An arginine on a loop near the target's C-terminus stood out in a site rich in arginines, meeting the binder through backbone, side-chain packing and charge at once. The target was a bacterial DUF4280 domain-containing protein, and the binder was a 77-residue minibinder. All structures and effects here came from comparing computed models, and none was measured.

Target sequence: MGSFILQFGCTILCPHGGVTNVVTTNSRVRVSGSFALLATDTYTITGCPFTTPAGSHPCVTIQWQNEAKRVKVSGNPVLLQTSIGLCKAADGVVQGTALITGVQTRVRGM

Starting binder: GFKVPENFVLDIEILDENGNVVARMTTDKGVLIPEKIDSKKVKIDDYEIEYDEEDNVLILRFKDTGEVIFQIEGEDQ

Computed backbone of the complex, before any changes:
Amino acid sequence: MGSFILQFGCTILCPHGGVTNVVTTNSRVRVSGSFALLATDTYTITGCPFTTPAGSHPCVTIQWQNEAKRVKVSGNPVLLQTSIGLCKAADGVVQGTALITGVQTRVRGM
Amino acid sequence: GFKVPENFVLDIEILDENGNVVARMTTDKGVLIPEKIDSKKVKIDDYEIEYDEEDNVLILRFKDTGEVIFQIEGEDQ
């Protein structure tokens, strides 16, 4: 049983409410009208308000895990709703996992 | 089957609005192969495959609604 493939236009948030912007490289495969997202695309978080006692420490990027094993576009795995997005601050510290919503419901992969 | 670049690996299920699997699409040596779901009803016959020669695009859509389910652009024209 597969999981739904993430598409451009779905919502990806850090645990603190920062919004993810994607620079997509896939121009070949669309699922439900939108391009499938690749693990190798650039995921940048803006507006994360997270702080520590030392000051502002926002999530800025996402490192993906558990991407598709059997769906690749030009050698790059697609992301699934079950993929794990590690949200990182600029110093590389993982500060939680991404929250994913608005995923299309027509195409599953594994 | 439809020819795709050999570096494409596709193993996907296509669902209708009710969540039923109506097709499976896989690649084998650069060829996209639709696996039709053989059933008592015409679920496999509920969709159509269109080749747009102008844009070199293969489009899978439902016949009844025209909704595009899956679309893949071929290599250089």
């Amino acid at each position: 049983m597969g999981s739904f493939i993430l598409q451009f236009g779905c919502t990806i948030l850090c645990p603190h409410g920062g919004v993810t912007n994607v620079v997509t490289t896939n121009s070949r495969v669309r699922v439900s009208g939108s391009f499938a997202l690749l693990a190798t695309d650039t995921y940048t978080i803006t507006g994360c308000p997270f702080t520590t006692p030392a000051g502002s420490h926002p999530c800025v990027t996402i490192q993906w895990q558990n991407e598709a094993k059997r769906v690749k576009v030009s050698g790059n795995p697609v992301l699934l709703q079950t993929s794990i997005g590690l949200c990182k601050a600029a110093d590389g510290v993982v500060q939680g996992t991404a929250l994913i919503t608005g995923v299309q419901t027509r195409v599953r992969g594994m | 089957g439809f020819k795709v670049p050999e570096n494409f690996v596709l193993d996907i299920e296509i669902l209708d609005e009710n969540g039923n699997v109506v097709a499976r699409m896989t690649t084998d040596k650069g060829v996209l192969i639709p696996e039709k779901i053989d059933s008592k009803k015409v679920k496999i016959d509920d969709y159509e495959i269109e080749y747009d020669e102008e844009d070199n695009v293969l489009i899978l859509r439902f016949k009844d609604t025209g909704e595009v389910i899956f679309q893949i652009e071929g290599e250089d024209q």

That arginine was the target's Arg106. The binder's first strand formed backbone hydrogen bonds with target Lys72, Arg70, Arg108 and Arg106, while its sixth strand paired with target Arg28, Arg30 and Ser32. All mutations below were in the binder.

The first variant combined N7D and I12M. Asn7 had rested against target Ser74 and bonded to Gly75, and Ile12 had touched target Val71 and Val107. Judged against the starting design, the predicted hold was firmer, and this became the running best. Asp7 kept the old contacts, while Met12 also reached target Ile5, although binder Phe70 lost its contact with Val29. The longer, flexible methionine probably suited this hydrophobic patch, but its effect was not separated from that of Asp7.

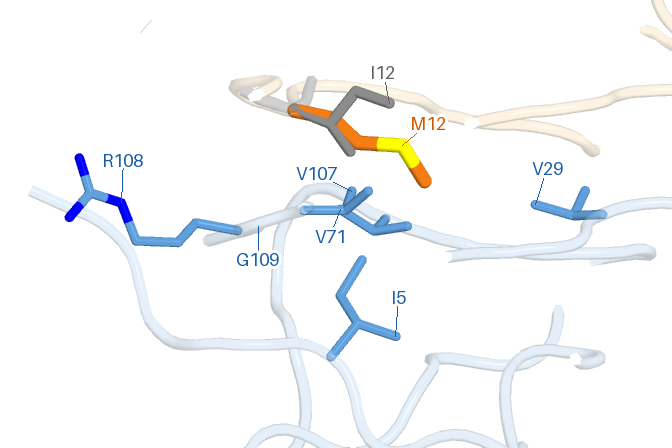
I12M beside target Ile5, Val71 and Val107, with the old side chain gray, the new one orange and the target's residues blue. Only one of the repeated predictions is pictured each time, with dashes for its possible hydrogen bonds; the discussion ignores those that don't recur across predictions.

E13R and E17I came next. Glu13 had formed a backbone bond and a salt bridge with target Arg108, and Glu17 had only grazed Arg106. The binder was expected to bind less tightly. Arg13 kept the backbone bond without the bridge, and Ile17 remained peripheral. Placing a positive charge beside an arginine was the likely cost.

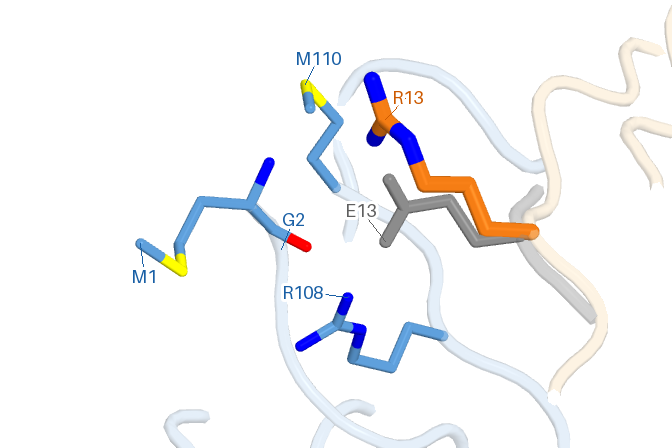
E13R with target Arg108 and Met110.

P5Q and V9I changed a proline that brushed target Arg28 and a valine that lay against Arg70 and Lys72. Relative to the running best, the modelled interaction was weaker. Gln5 lightly touched Arg28 and Ser74, and Ile9 kept the valine's contacts, so the contacts did not explain the decline.

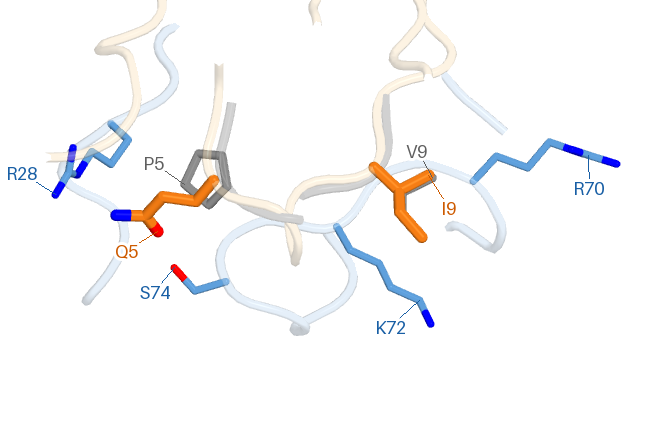
V9I and P5Q with target Arg28, Arg70, Lys72 and Ser74.

Another variant carried M12Q, V21N and I72A. Met12 had occupied the hydrophobic patch, Val21 had skimmed target Arg108, and Ile72 had leaned on Val29. The predicted hold was far looser, and the binder could not be placed reliably. A polar amide in the patch and a shortened side chain at 72 could each have removed useful nonpolar packing.

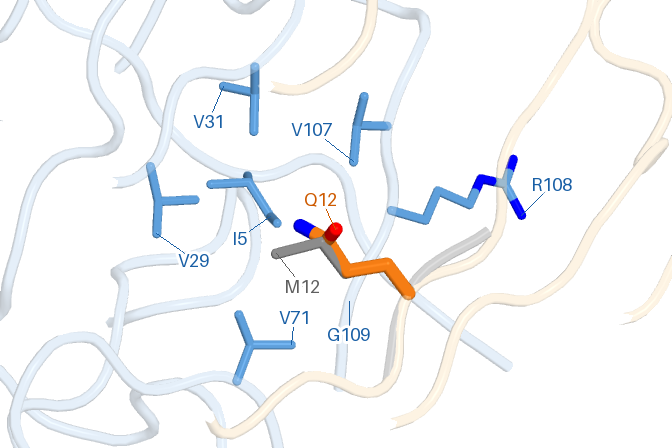
M12Q among target Ile5, Val29, Val71 and Val107.

L15M was paired with I72G. Leu15 had nestled against target Phe4, Arg106 and Arg108, with its backbone bonded to Arg106, and Ile72 had contacted Val29. Binding was expected to be much less tight, and no dependable arrangement emerged. Glycine removes the side chain and tends to destabilize strands, which may have mattered, although Met15 could also have contributed.

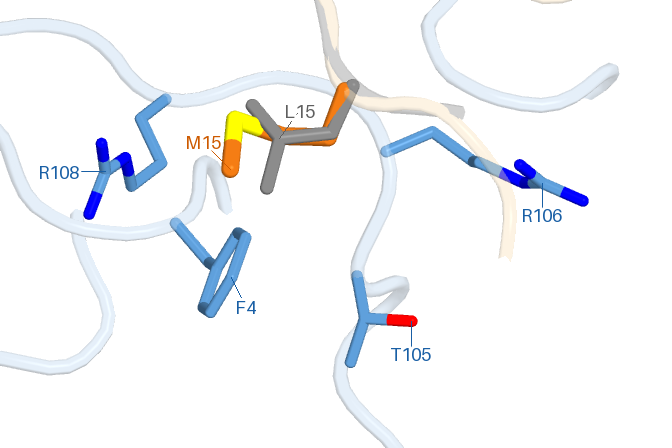
L15M with target Phe4, Arg106 and Arg108.

V68H and I69H altered neighbors. Val68 had been at the fringe of target Ser32 and Gly33, while Ile69 had bonded to the Ser32 backbone and lain against Arg106. The computed interaction was much weaker, with the binder's position left uncertain. Histidine's polar ring may have been a poor substitute for a branched aliphatic group at the start of the strand.

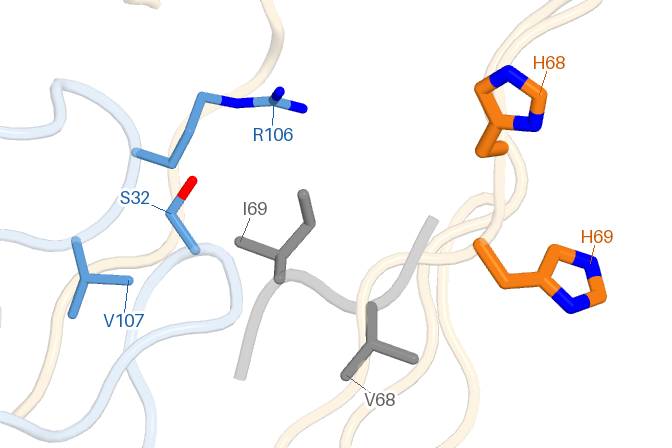
I69H and V68H laid onto the earlier design's pose, near target Ser32, Arg106 and Val107.

F8M, Q71E and I72V were tried together. Phe8 had by then touched target Arg28, Val29, Val73 and Ser74. Gln71 had paired with and leaned on Arg30, and Ile72 had met Val29. The predicted hold was far firmer, and all three mutations entered the running best.

Met8 touched only Arg28 and Val29, Glu71 kept the glutamine's contacts, and Val72 made just light contact. Elsewhere, binder Pro5 settled against Arg28 and Glu73 gained a salt bridge to it. A better fit around Arg28 and an acid beside Arg30 were plausible reasons, but no single mutation could be credited.

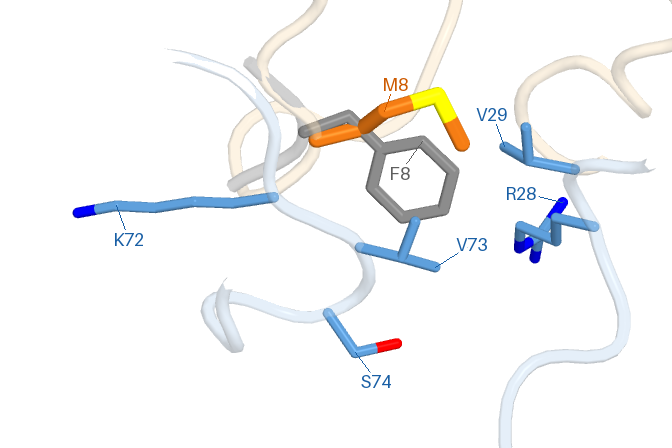
F8M with target Arg28, Val29, Val73 and Ser74.

V9N and E71L followed, replacing the valine against target Arg70 and Lys72 and the glutamate against Arg30. The binder was expected to bind about as tightly, and the running best was unchanged. Asn9 lost the packing but kept its backbone bond to Lys72, Leu71 preserved the contacts with Arg30, and binder Asp7 gained a backbone bond to Ser74. Strand pairing may have mattered more here than these particular side chains, unless the changes offset each other.

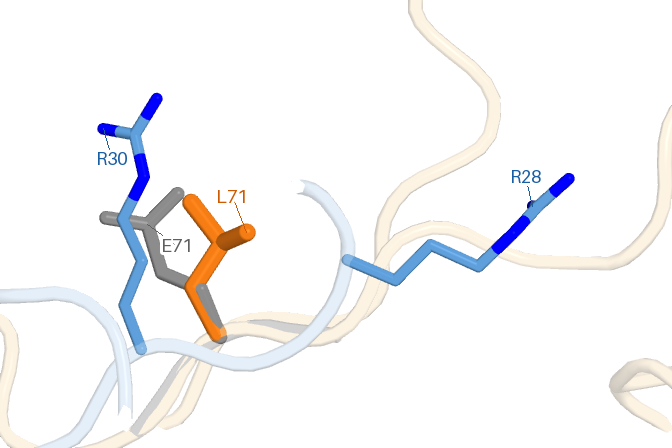
E71L with target Arg28 and Arg30.

The next variant held E67W, I69W and V72Q. Glu67 had formed a salt bridge with target Arg106, Ile69 had rested on that same arginine, and Val72 had lightly met Arg28 and Val29. The modelled interaction was far weaker, and no trustworthy complex formed. Two bulky indoles may have crowded Arg106 while removing its acidic partner, and position 72 had also turned polar.

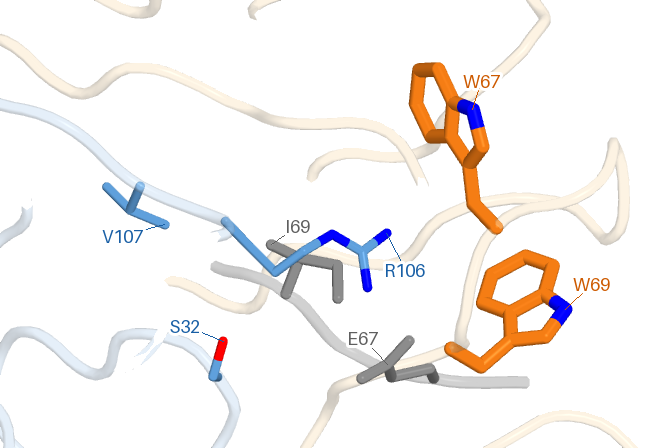
I69W and E67W laid onto the earlier design's pose, near target Ser32 and Arg106.

E17L, E67P and E75R removed three glutamates. Glu67 had bridged to target Arg106, while Glu17 and Glu75 had only grazed Arg106 and Arg28, respectively. The predicted hold was much looser, without a well-defined placement. Losing so much negative charge opposite arginines was a likely cause, and proline may also have strained the loop.

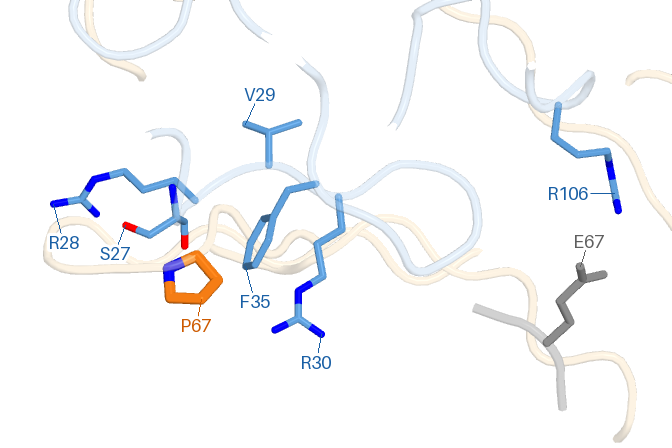
E67P laid onto the earlier design's pose, with target Arg30, Phe35 and Arg106.

M12L and E13P changed the methionine on target Ile5, Val71 and Val107 and the glutamate bridged to Arg108. The binder was expected to bind far less tightly. Leu12 fell short of Ile5, and Pro13 touched Arg108 and kept a backbone bond but had no salt bridge. Binder Glu73 gained a hydrogen bond to Arg28, yet Val9 and Asp11 lost contacts with Arg70, and Asp76 lost a bridge to Arg28. Proline, which lacks an amide hydrogen, probably disturbed the strand.

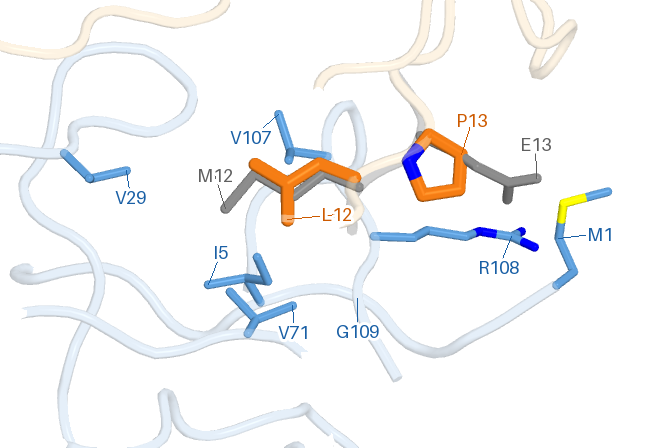
M12L and E13P with target Ile5, Val71, Val107 and Arg108.

V9D, E13I and I14W also fell in the first strand. Val9 had touched target Arg70 and Lys72, Glu13 had paired with Arg108, and Ile14 had sat against Val107. The computed interaction was much weaker, and the binder found no consistent position. The missing acid at 13, an oversized ring at 14 and aspartate's low strand propensity were all possible causes.

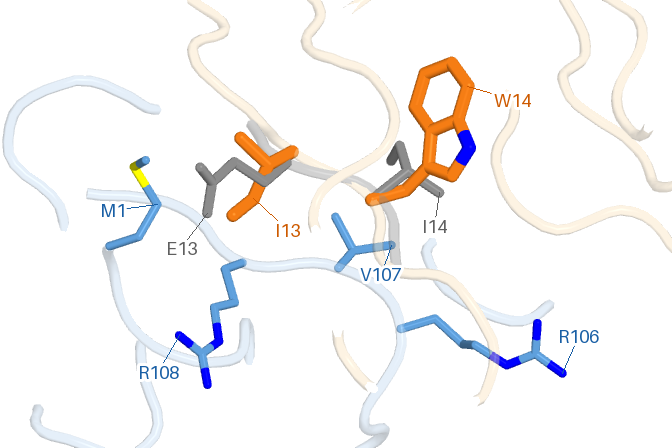
E13I and I14W with target Arg106, Val107 and Arg108.

D11I and E73H each replaced an acid. Asp11 had engaged target Arg70, and Glu73 had engaged Arg28, both through backbone bonding, packing and a salt bridge. The predicted hold was far looser. The binder was rearranged on the site, with His73 now paired to Arg70 and Ile11 drifting near Arg30 and Arg106. Binder Val9 and Leu15 also lost contacts. The acids may have helped assign each strand to its side of the site.

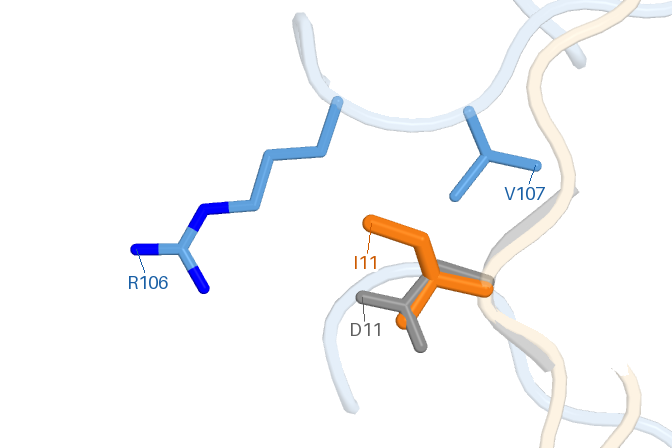
D11I near target Arg106 and Val107, with the old binder laid onto the new pose.

E67K, F70R and E71K introduced three basic residues. Glu67 had bridged to target Arg106, Phe70 had brushed Val29 and Arg30, and Glu71 had lain along Arg30. Binding was expected to be much less tight, and the model gave no credible docking. Repulsion from the target's arginines was the simplest reading, though losing Phe70 could also have unsettled the binder's fold.

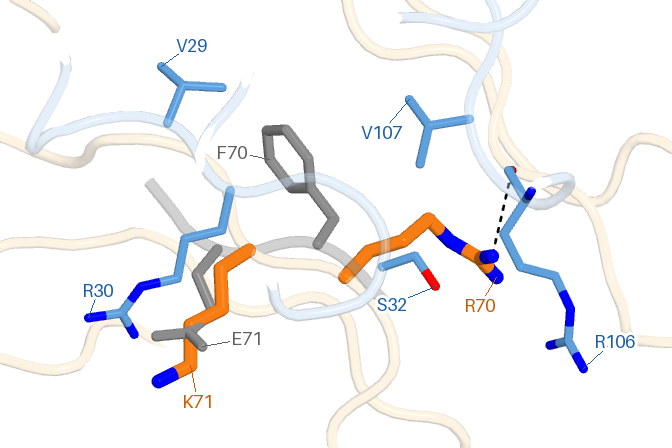
E71K and F70R with target Val29, Arg30 and Arg106.

I44A was combined with E73K. Ile44 had made no lasting contact with the target, while Glu73 had held Arg28 by backbone, packing and charge. The modelled interaction was stronger, and both mutations joined the running best. Lys73 gave up the salt bridge but kept the pairing and packing, and added a backbone hydrogen bond to Arg28. The acid at 73 was thus dispensable, which pointed toward Asp11 or the histidine itself in the earlier rearrangement. An indirect contribution from Ala44 could not be excluded.

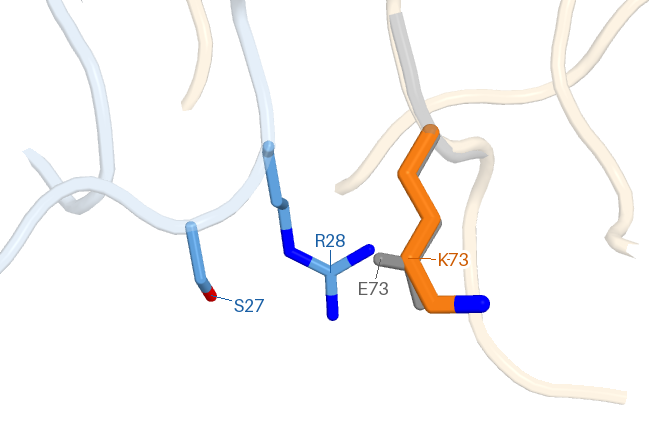
E73K with target Ser27 and Arg28.

P5N, M12I and E67N changed the proline against target Arg28, the methionine in the hydrophobic patch and the glutamate bridged to Arg106. The predicted hold was far looser. Asn5 only skimmed Arg28, Ile12 touched Arg108 but no longer Ile5, and Asn67 made no persistent contact. Binder Phe70 regained Val29, but Glu71 and Asp76 lost salt bridges to Arg30 and Arg28, and Gly74 lost its hydrogen bond. These scattered losses suggested a general loosening.

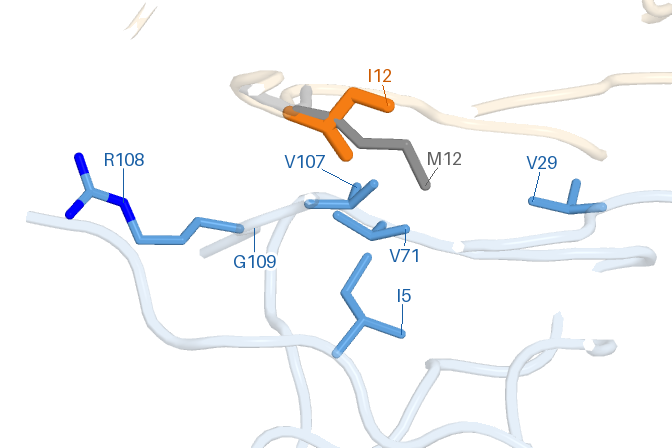
M12I with target Ile5, Val71, Val107 and Arg108.

The best design overall carried N7D, F8M, I12M, I44A, Q71E, I72V and E73K. It was predicted to bind far better than the starting design, with a confidently modelled interface.

Final binder: GFKVPEDMVLDMEILDENGNVVARMTTDKGVLIPEKIDSKKVKADDYEIEYDEEDNVLILRFKDTGEVIFEVKGEDQ

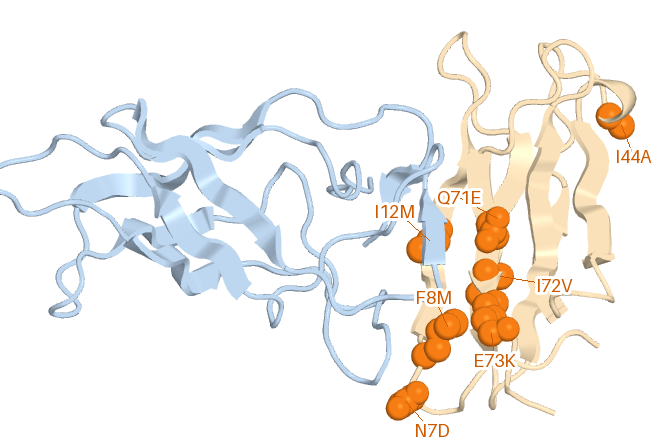
The whole final complex, with the target pale blue, the binder pale orange and the side chains that differ from the start as orange spheres.

The predictions favored two intact binder strands, paired with the target's backbone through positions 9, 11, 13 and 15 and positions 69, 71 and 73. They favored acids at 11, 13 and 67, facing target Arg70, Arg108 and Arg106. Glu71 and Asp76 added bridges to Arg30 and Arg28, although leucine at 71 was tolerated in one variant and lysine at 73 appeared in the best design.

Among nonpolar side chains, the models preferred methionine at 12, the only residue there seen to reach target Ile5. The best design also had Pro5 and Met8 against Arg28, and medium-sized aliphatic residues at 14, 15, 69 and 72. Because mutations came in groups, these preferences remained inferences. The changes to avoid, on these predictions, were proline or glycine in the pairing strands, bulky rings at 14 or 69, tiny or polar residues at 72, a polar residue at 12, and wholesale loss of negative charge opposite the target's arginines.